# Minibinder variants against a bacterial DUF4186 domain-containing protein

The target is a bacterial DUF4186 domain-containing protein.

Target sequence: MSELDRLFQRLDASTFRRRFRLGSKERQYCLEKGPEVIDRHAADFIAQRLAAAEPRNDGKQTPMRGHPVFIAQHATATCCRGCLEKWHRIAAHQPLSAQQQRYIVTVIHAWLVKEMNR

Starting binder sequence: DEAGSPAGSLDRRGFFERLYRFDKSPIYRRALRRILREIDSGAVDPKNISTVQELLRIVWRALIEDARERARRQ

Predicted starting complex, target first:
């Protein structure tokens, strides 16, 4: 079983995490922009909001709405450094490596595809 | 096999079905059939589909094409 399969099983067991859904506007945005644009947006958001060892707005680094990626981050627990540590074993108080940032974007991408494929 | 197998030994179809088996839908099945068709036609080289992200991008593009095809039939 892949690591992503195990992660999504854990997320689906969480009452809070499993409630997040893409609405029709967010789904249409993803279909219109395509995966390359959305992955670039996700990478930019992660680099700008989360990658530093001590990012601004600790615990509140990701908006609750405004972009499909933000919804995905809350659904996958990639929304703040505390969540990254608890759910993804990515240590807080250290910068995110390039490999860690690519992993986070992949998790976001996987959730978006899962939602669009509903 | 993901637990004891090298990454390159996975059947592309089997890998994707395991990743999303709990969220299967008619749209997912249509996207999978389209990807397999693109592989069969040579539009997608299966040797270059070795990462999760590449496979996910192929599914996403298939969902876009499916949406466009439905729009053309209306």
């Amino acid at each position: 079983m892949s690591e992503l399969d195990r992660l999504f099983q854990r997320l689906d067991a969480s009452t809070f995490r499993r409630r997040f859904r893409l609405g029709s506007k967010e789904r249409q945005y993803c279909l219109e922009k395509g995966p390359e644009v959305i992955d670039r947006h996700a990478a930019d958001f992660i680099a700008q909001r989360l990658a530093a060892a001590e990012p601004r707005n600790d615990g509140k680094q990701t908006p609750m709405r405004g972009h499909p990626v933000f919804i995905a981050q809350h659904a996958t627990a990639t929304c703040c450094r505390g969540c990254l540590e608890k759910w993804h074993r990515i240590a807080a108080h250290q910068p995110l490596s390039a490999q860690q940032q690519r992993y986070i974007v992949t998790v976001i991408h996987a959730w978006l595809v899962k939602e669009m494929n509903r | 096999d993901e637990a004891g197998s090298p990454a390159g030994s996975l059947d592309r179809r089997g890998f994707f079905e395991r990743l999303y088996r709990f969220d299967k839908s008619p749209i997912y099945r249509r996207a999978l059939r389209r990807i397999l068709r693109e592989i069969d036609s040579g539009a997608v080289d299966p040797k270059n589909i070795s990462t999760v992200q590449e496979l996910l991008r192929i599914v996403w593009r298939a969902l876009i094409e499916d949406a466009r095809e439905r729009a053309r039939r209306q």

All structures and changes in binding are computed predictions, and none has been checked by experiment.

## Q53I

Binder Q53, in helix 3, hydrogen-bonds to target D39. The Q53I variant is predicted to bind far more strongly than the starting design and becomes the incumbent. I53 packs against target T106 and H109, suggesting that this patch suits a nonpolar side chain. The pose also shifts: binder F15, R18 and I49 reach target L4, D5 and Y103, respectively, while hydrogen bonds to target N117 are lost.

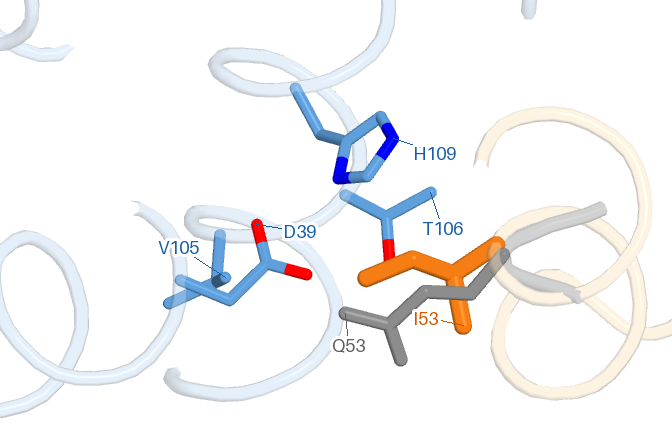
Q53I is shown with the old side chain in gray, the new one in orange, and target D39, T106 and H109 in blue. These views use one predicted model apiece and draw its polar contacts as dashes; the text follows the consensus of the predictions, so the two can differ.

## R12S

R12S shortens a binder loop residue that has no stable target contact. The predicted verdict is a large gain, and the substitution is kept. S12 only grazes target S2 and L4, but in a shifted pose binder L10 meets target L4 and Y103, and the binder's D11 backbone hydrogen-bonds to target S2. A small residue probably lets the loop settle against the target.

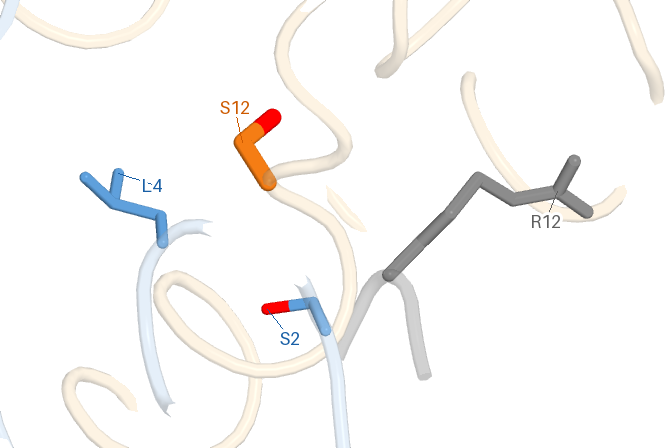
R12S is shown near target S2 and L4, with the old binder overlaid on the new pose.

## G14N

G14N replaces a glycine in binder helix 1 whose backbone hydrogen-bonds to target S2. What follows for predicted binding is severe impairment, so G14 stays. N14 makes no lasting contact, the pose moves, and binder L10 and D11 lose the contacts just described. There may be no room for a side chain here.

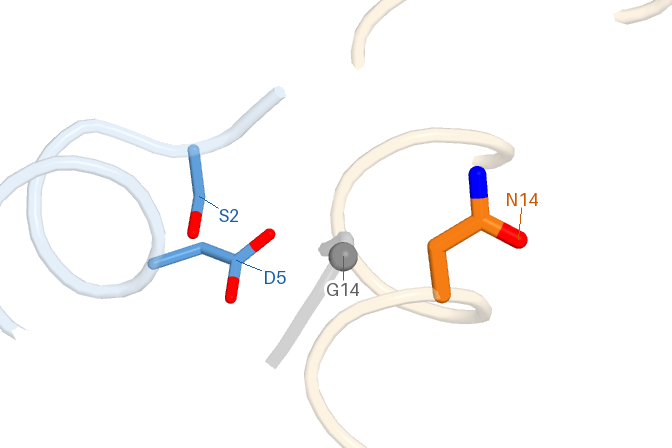
G14N is shown with target S2 and D5.

## R18H and Y28H

Binder R18, in helix 1, brushes target D5, while binder Y28, in helix 2, packs against and hydrogen-bonds to target N117. The R18H/Y28H variant is expected to bind on par with the incumbent and is not adopted. The histidines preserve the light touch and the hydrogen bond, which may explain the tolerance.

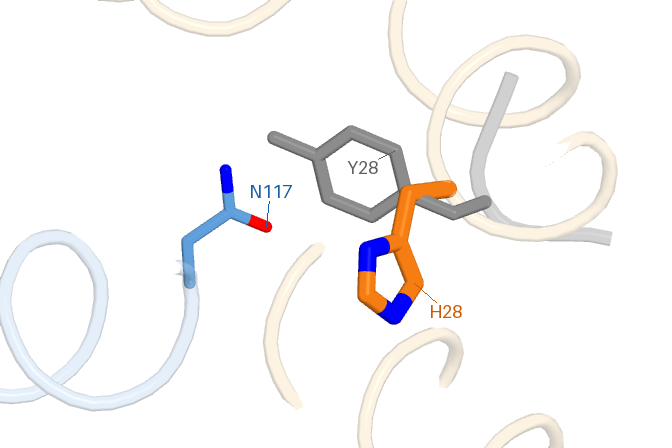
Y28H is shown beside target N117.

## I53L

I53L alters the binder residue now resting against target D39 and H109. The computed verdict is neutral, and I53 remains. Leucine keeps the contact with target H109, so either aliphatic shape apparently serves.

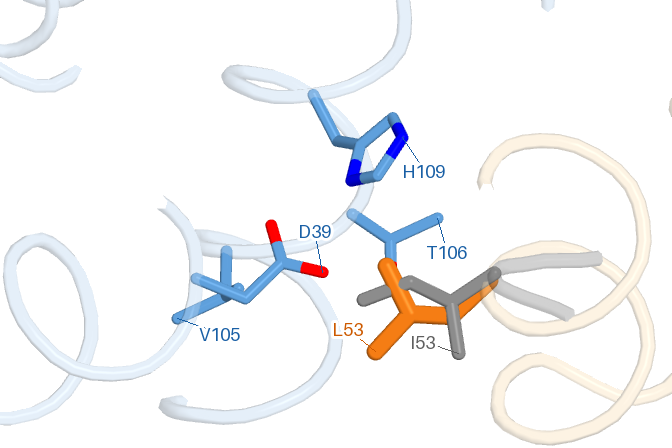
I53L is shown with target D39, V105, T106 and H109.

## S12Y

S12Y enlarges the binder loop serine that skims target S2 and L4. Predicted binding is impaired, and the incumbent stands. Y12 packs against target L4 and T106, but binder D11 loses its packing with target S2 and its backbone hydrogen bonds to target E3. The ring seems to gain contact at its neighbor's expense.

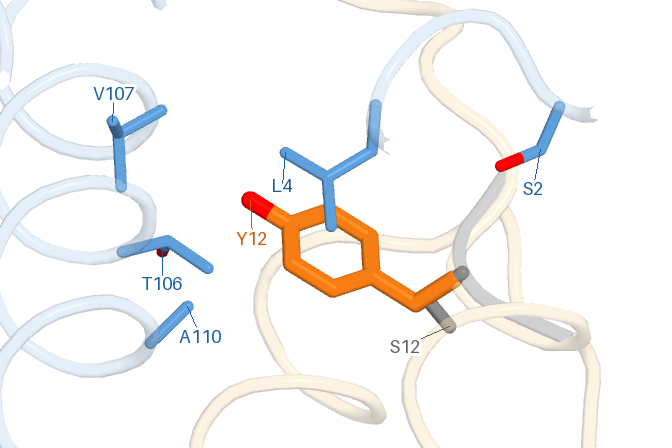
S12Y is shown with target S2, L4 and T106.

## S12F and I53L

Binder S12 lightly touches target S2 and L4, and binder I53 lies against target D39 and H109. The S12F/I53L variant is predicted to bind more weakly than the incumbent and is dropped. F12 makes the same contacts as tyrosine, with the same losses at binder D11. Since I53L alone is neutral, bulk at position 12 is the likely cause.

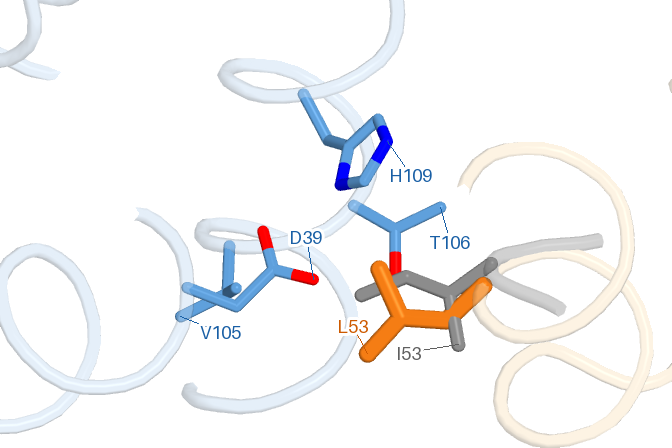
I53L is shown among target D39, V105, T106 and H109.

## P6L

P6L replaces a binder loop proline with no persistent target contact. The predicted verdict is neutral, so P6 stays. L6 reaches target I90, but this contact appears to add little.

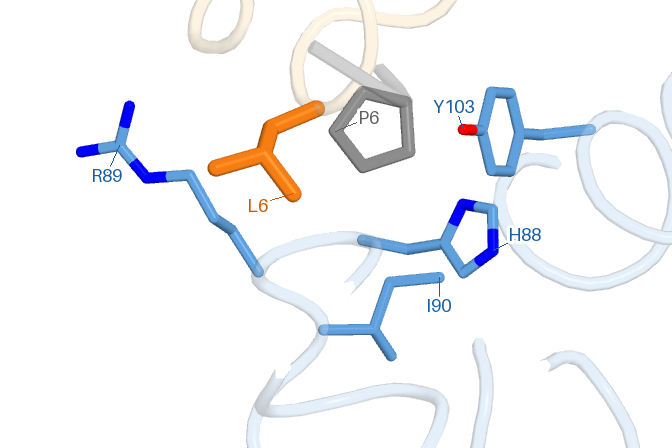
P6L is shown with target H88, R89, I90 and Y103.

## E2D

E2D shortens a residue near the binder's N-terminus that grazes target E3. No net effect on binding is predicted, and the incumbent holds. D2 loses that contact, which is probably too marginal to matter.

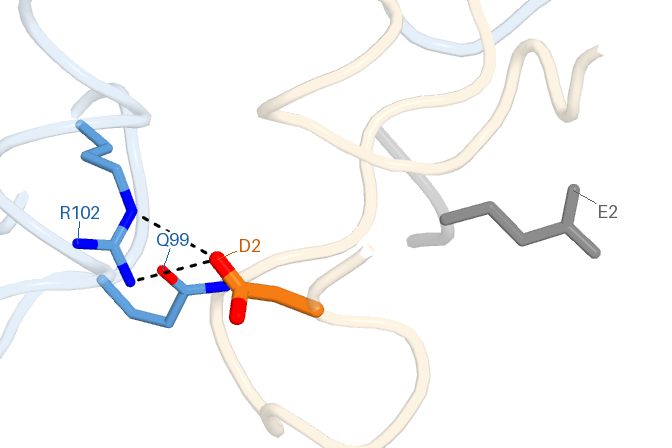
E2D is shown with target Q99 and R102, with the old binder overlaid on the new pose.

## G8Q and D11H

In the binder's N-terminal loop, G8 brushes target Q99, and D11 forms backbone hydrogen bonds with target S2, E3 and L4. The G8Q/D11H variant is expected to match the incumbent in binding and is not kept. Q8 makes only glancing contacts, around target Q99 and Y103. H11 retains the backbone bonds, which evidently do not require aspartate.

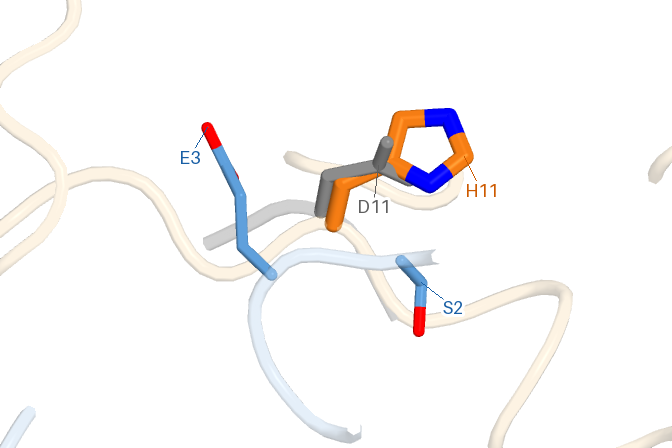
D11H is shown with target S2 and E3.

## E2Q

E2Q removes the charge from binder E2, which lies at the edge of contact with target E3. The computed verdict is neutral, and E2 remains. Q2 touches the same residue just as lightly, suggesting that charge matters little here.

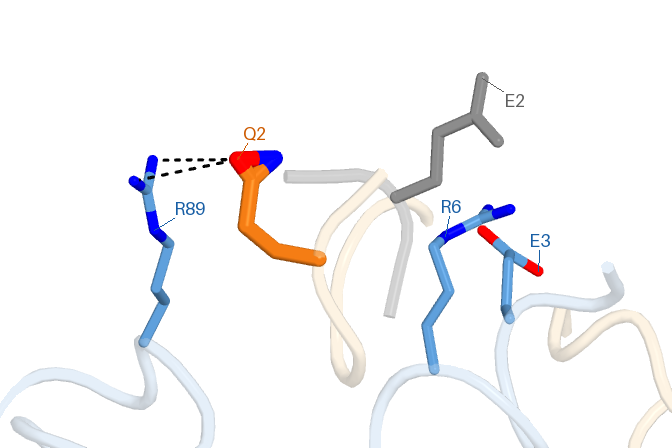
E2Q is shown with target E3, R6 and R89.

## G4D and S50D

G4D and S50D place aspartates in the binder's N-terminal loop and helix 3, at positions without stable target contacts. Modelled binding shows no net change, and neither is retained. D4 hydrogen-bonds to the backbone of target A91, and D50 forms a salt bridge with target R102. The cost of stripping water from these groups may offset their new interactions.

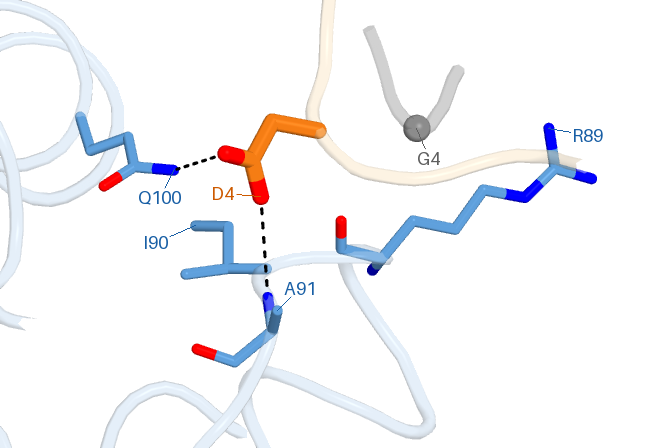
G4D is shown with target R89, I90, A91 and Q100, with the old binder overlaid on the new pose.

## D11I and V52L

Binder D11 bonds through its backbone to target S2, E3 and L4, while binder V52, in helix 3, rests on target T106. The D11I/V52L variant is predicted to bind more weakly and is set aside. L52 still meets target T106, but I11 has no stable contact. Unlike histidine, β-branched isoleucine may disfavor the backbone shape needed here, although neither substitution is tested alone.

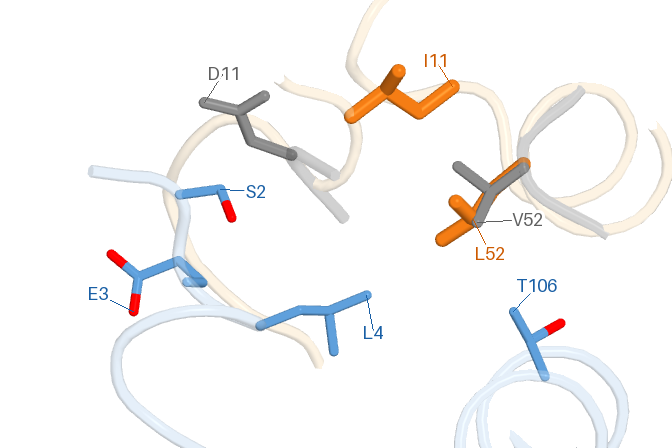
D11I and V52L are shown with target S2, E3, L4 and T106.

## D23S and Y28A

D23S changes a binder loop residue with no lasting target contact, and Y28A removes the binder ring that packs against and hydrogen-bonds to target N117. The predicted verdict is a gain, and this design becomes the incumbent. S23 now hydrogen-bonds to target N117, which A28 only grazes, and binder L19 closes onto target K114 and N117. The smaller residues may allow a better fit at this end of the target helix, but their separate contributions are unresolved.

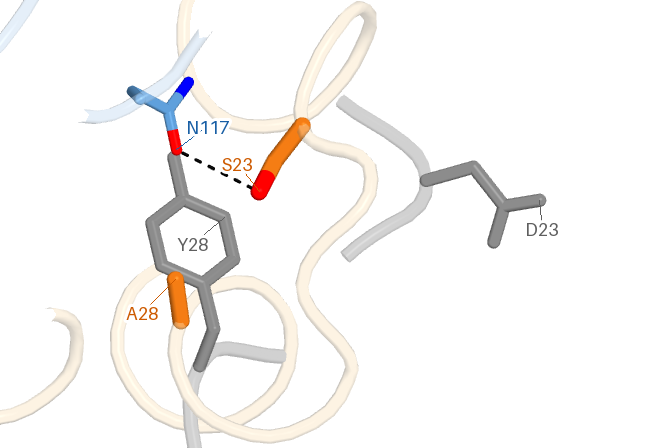
D23S and Y28A are shown around target N117.

## W60K

W60K replaces the tryptophan in binder helix 3 that nestles among target C30, G34, P35, I38, H109, L112, V113 and M116 and hydrogen-bonds to the C30 backbone. Severe impairment of binding is predicted, so W60 stays. The variant cannot be placed on the target with confidence, leaving its contacts unknown. A flexible, charged lysine is presumably a poor substitute for a broad ring in this largely nonpolar pocket.

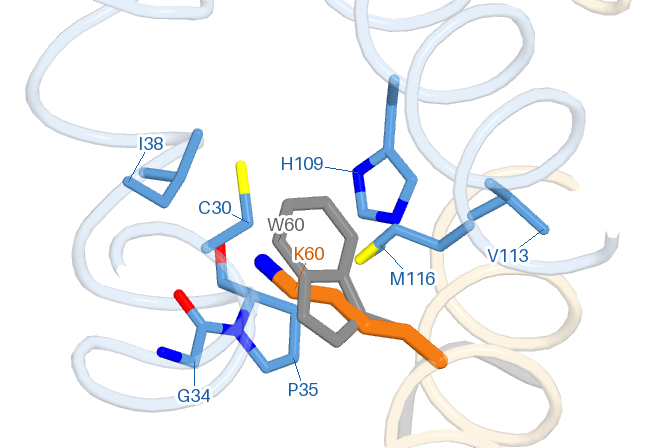
W60K is overlaid on the earlier pose, with target C30, P35, I38, H109, V113 and M116.

## G8L and R61Y

Binder G8 skims target Q99, and binder R61, in helix 3, forms a salt bridge with target E36. The G8L/R61Y variant is expected to bind about as well as the incumbent, which stands. L8 leans on target Q99, while Y61 packs against target P35 and E36 and hydrogen-bonds to the latter. These contacts may compensate for the lost salt bridge.

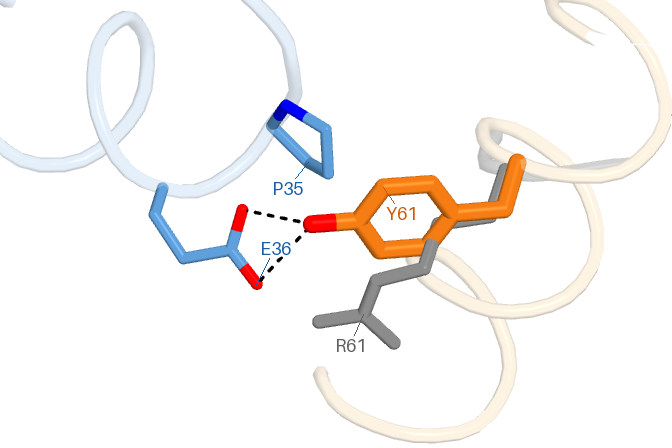
R61Y is shown with target P35 and E36.

## A7L and I53R

A7L and I53R alter binder residues that contact target Q99 and H109, respectively. The computed verdict is neutral, and neither is carried forward. L7 reaches target I90, Q100 and Y103, while R53 packs against target T106 and forms a salt bridge with target D39. Arginine's aliphatic stem and charge pairing may together stand in for isoleucine, though L7 could be masking a loss.

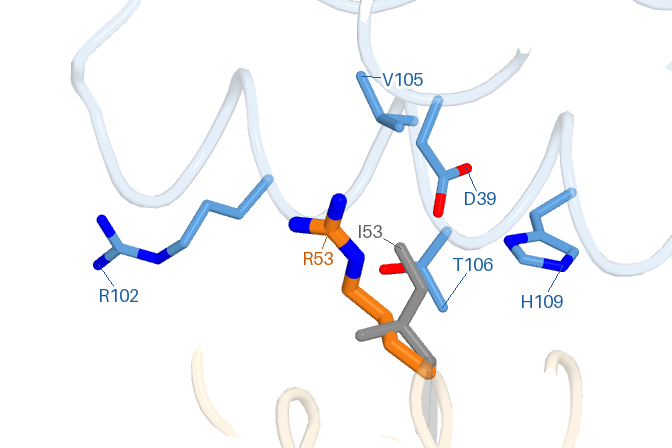
I53R is shown with target D39, T106 and H109.

## G8S

G8S adds a small polar side chain where the binder loop brushes target Q99. No net effect on binding is predicted, and G8 remains. S8 touches the same residue just as faintly, consistent with a permissive position.

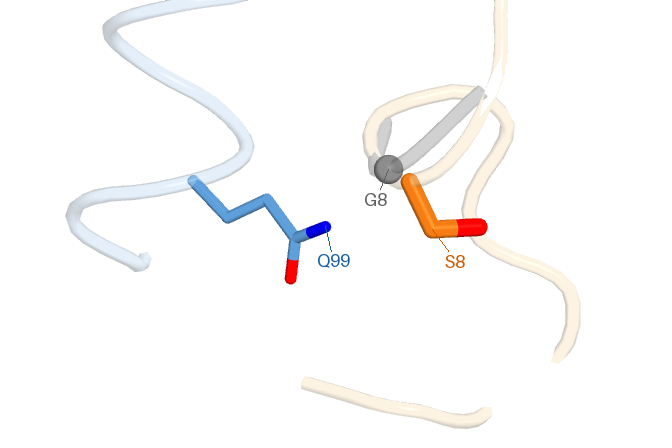
G8S is shown beside target Q99.

## What the predictions favor

The best design combines R12S, D23S, Y28A and Q53I. It has a confidently modelled interface and is predicted to bind far more strongly than the starting design.

Final binder sequence: DEAGSPAGSLDSRGFFERLYRFSKSPIARRALRRILREIDSGAVDPKNISTVIELLRIVWRALIEDARERARRQ

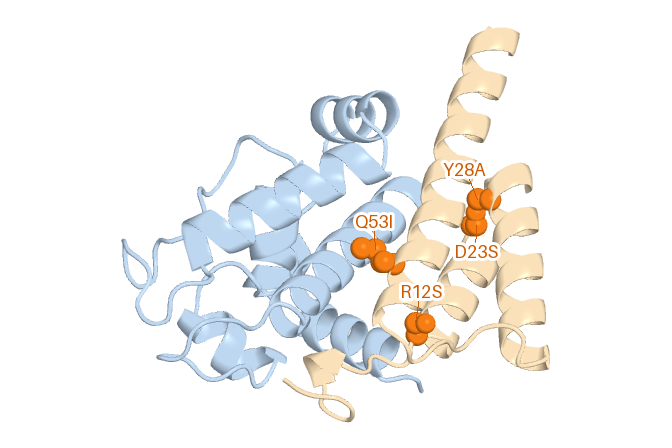
The final complex is shown with the target in pale blue, the binder in pale orange, and side chains that differ from the start as orange spheres.

The predictions favor an interface built on binder helix 3, with W60 filling the pocket between target helices. Binder V52, L56, V59 and L63 form a nonpolar strip along the target from T106 to N117, and binder R57 and R61 pair with target D39 and E36. Position 53 favors isoleucine or leucine over glutamine, and arginine is tolerated alongside A7L.

At the target's N-terminus, the favored binder has a small residue at 12, glycine at 14, and a residue at 11 that preserves backbone hydrogen bonding, with its L10 and F15 supplying nonpolar packing. Near target N117, binder S23 and A28 are favored as a pair. Added contacts from binder positions 4 to 8 bring no evident benefit. The changes to avoid are lysine at 60, asparagine at 14, bulky residues at 12, and the D11I/V52L combination.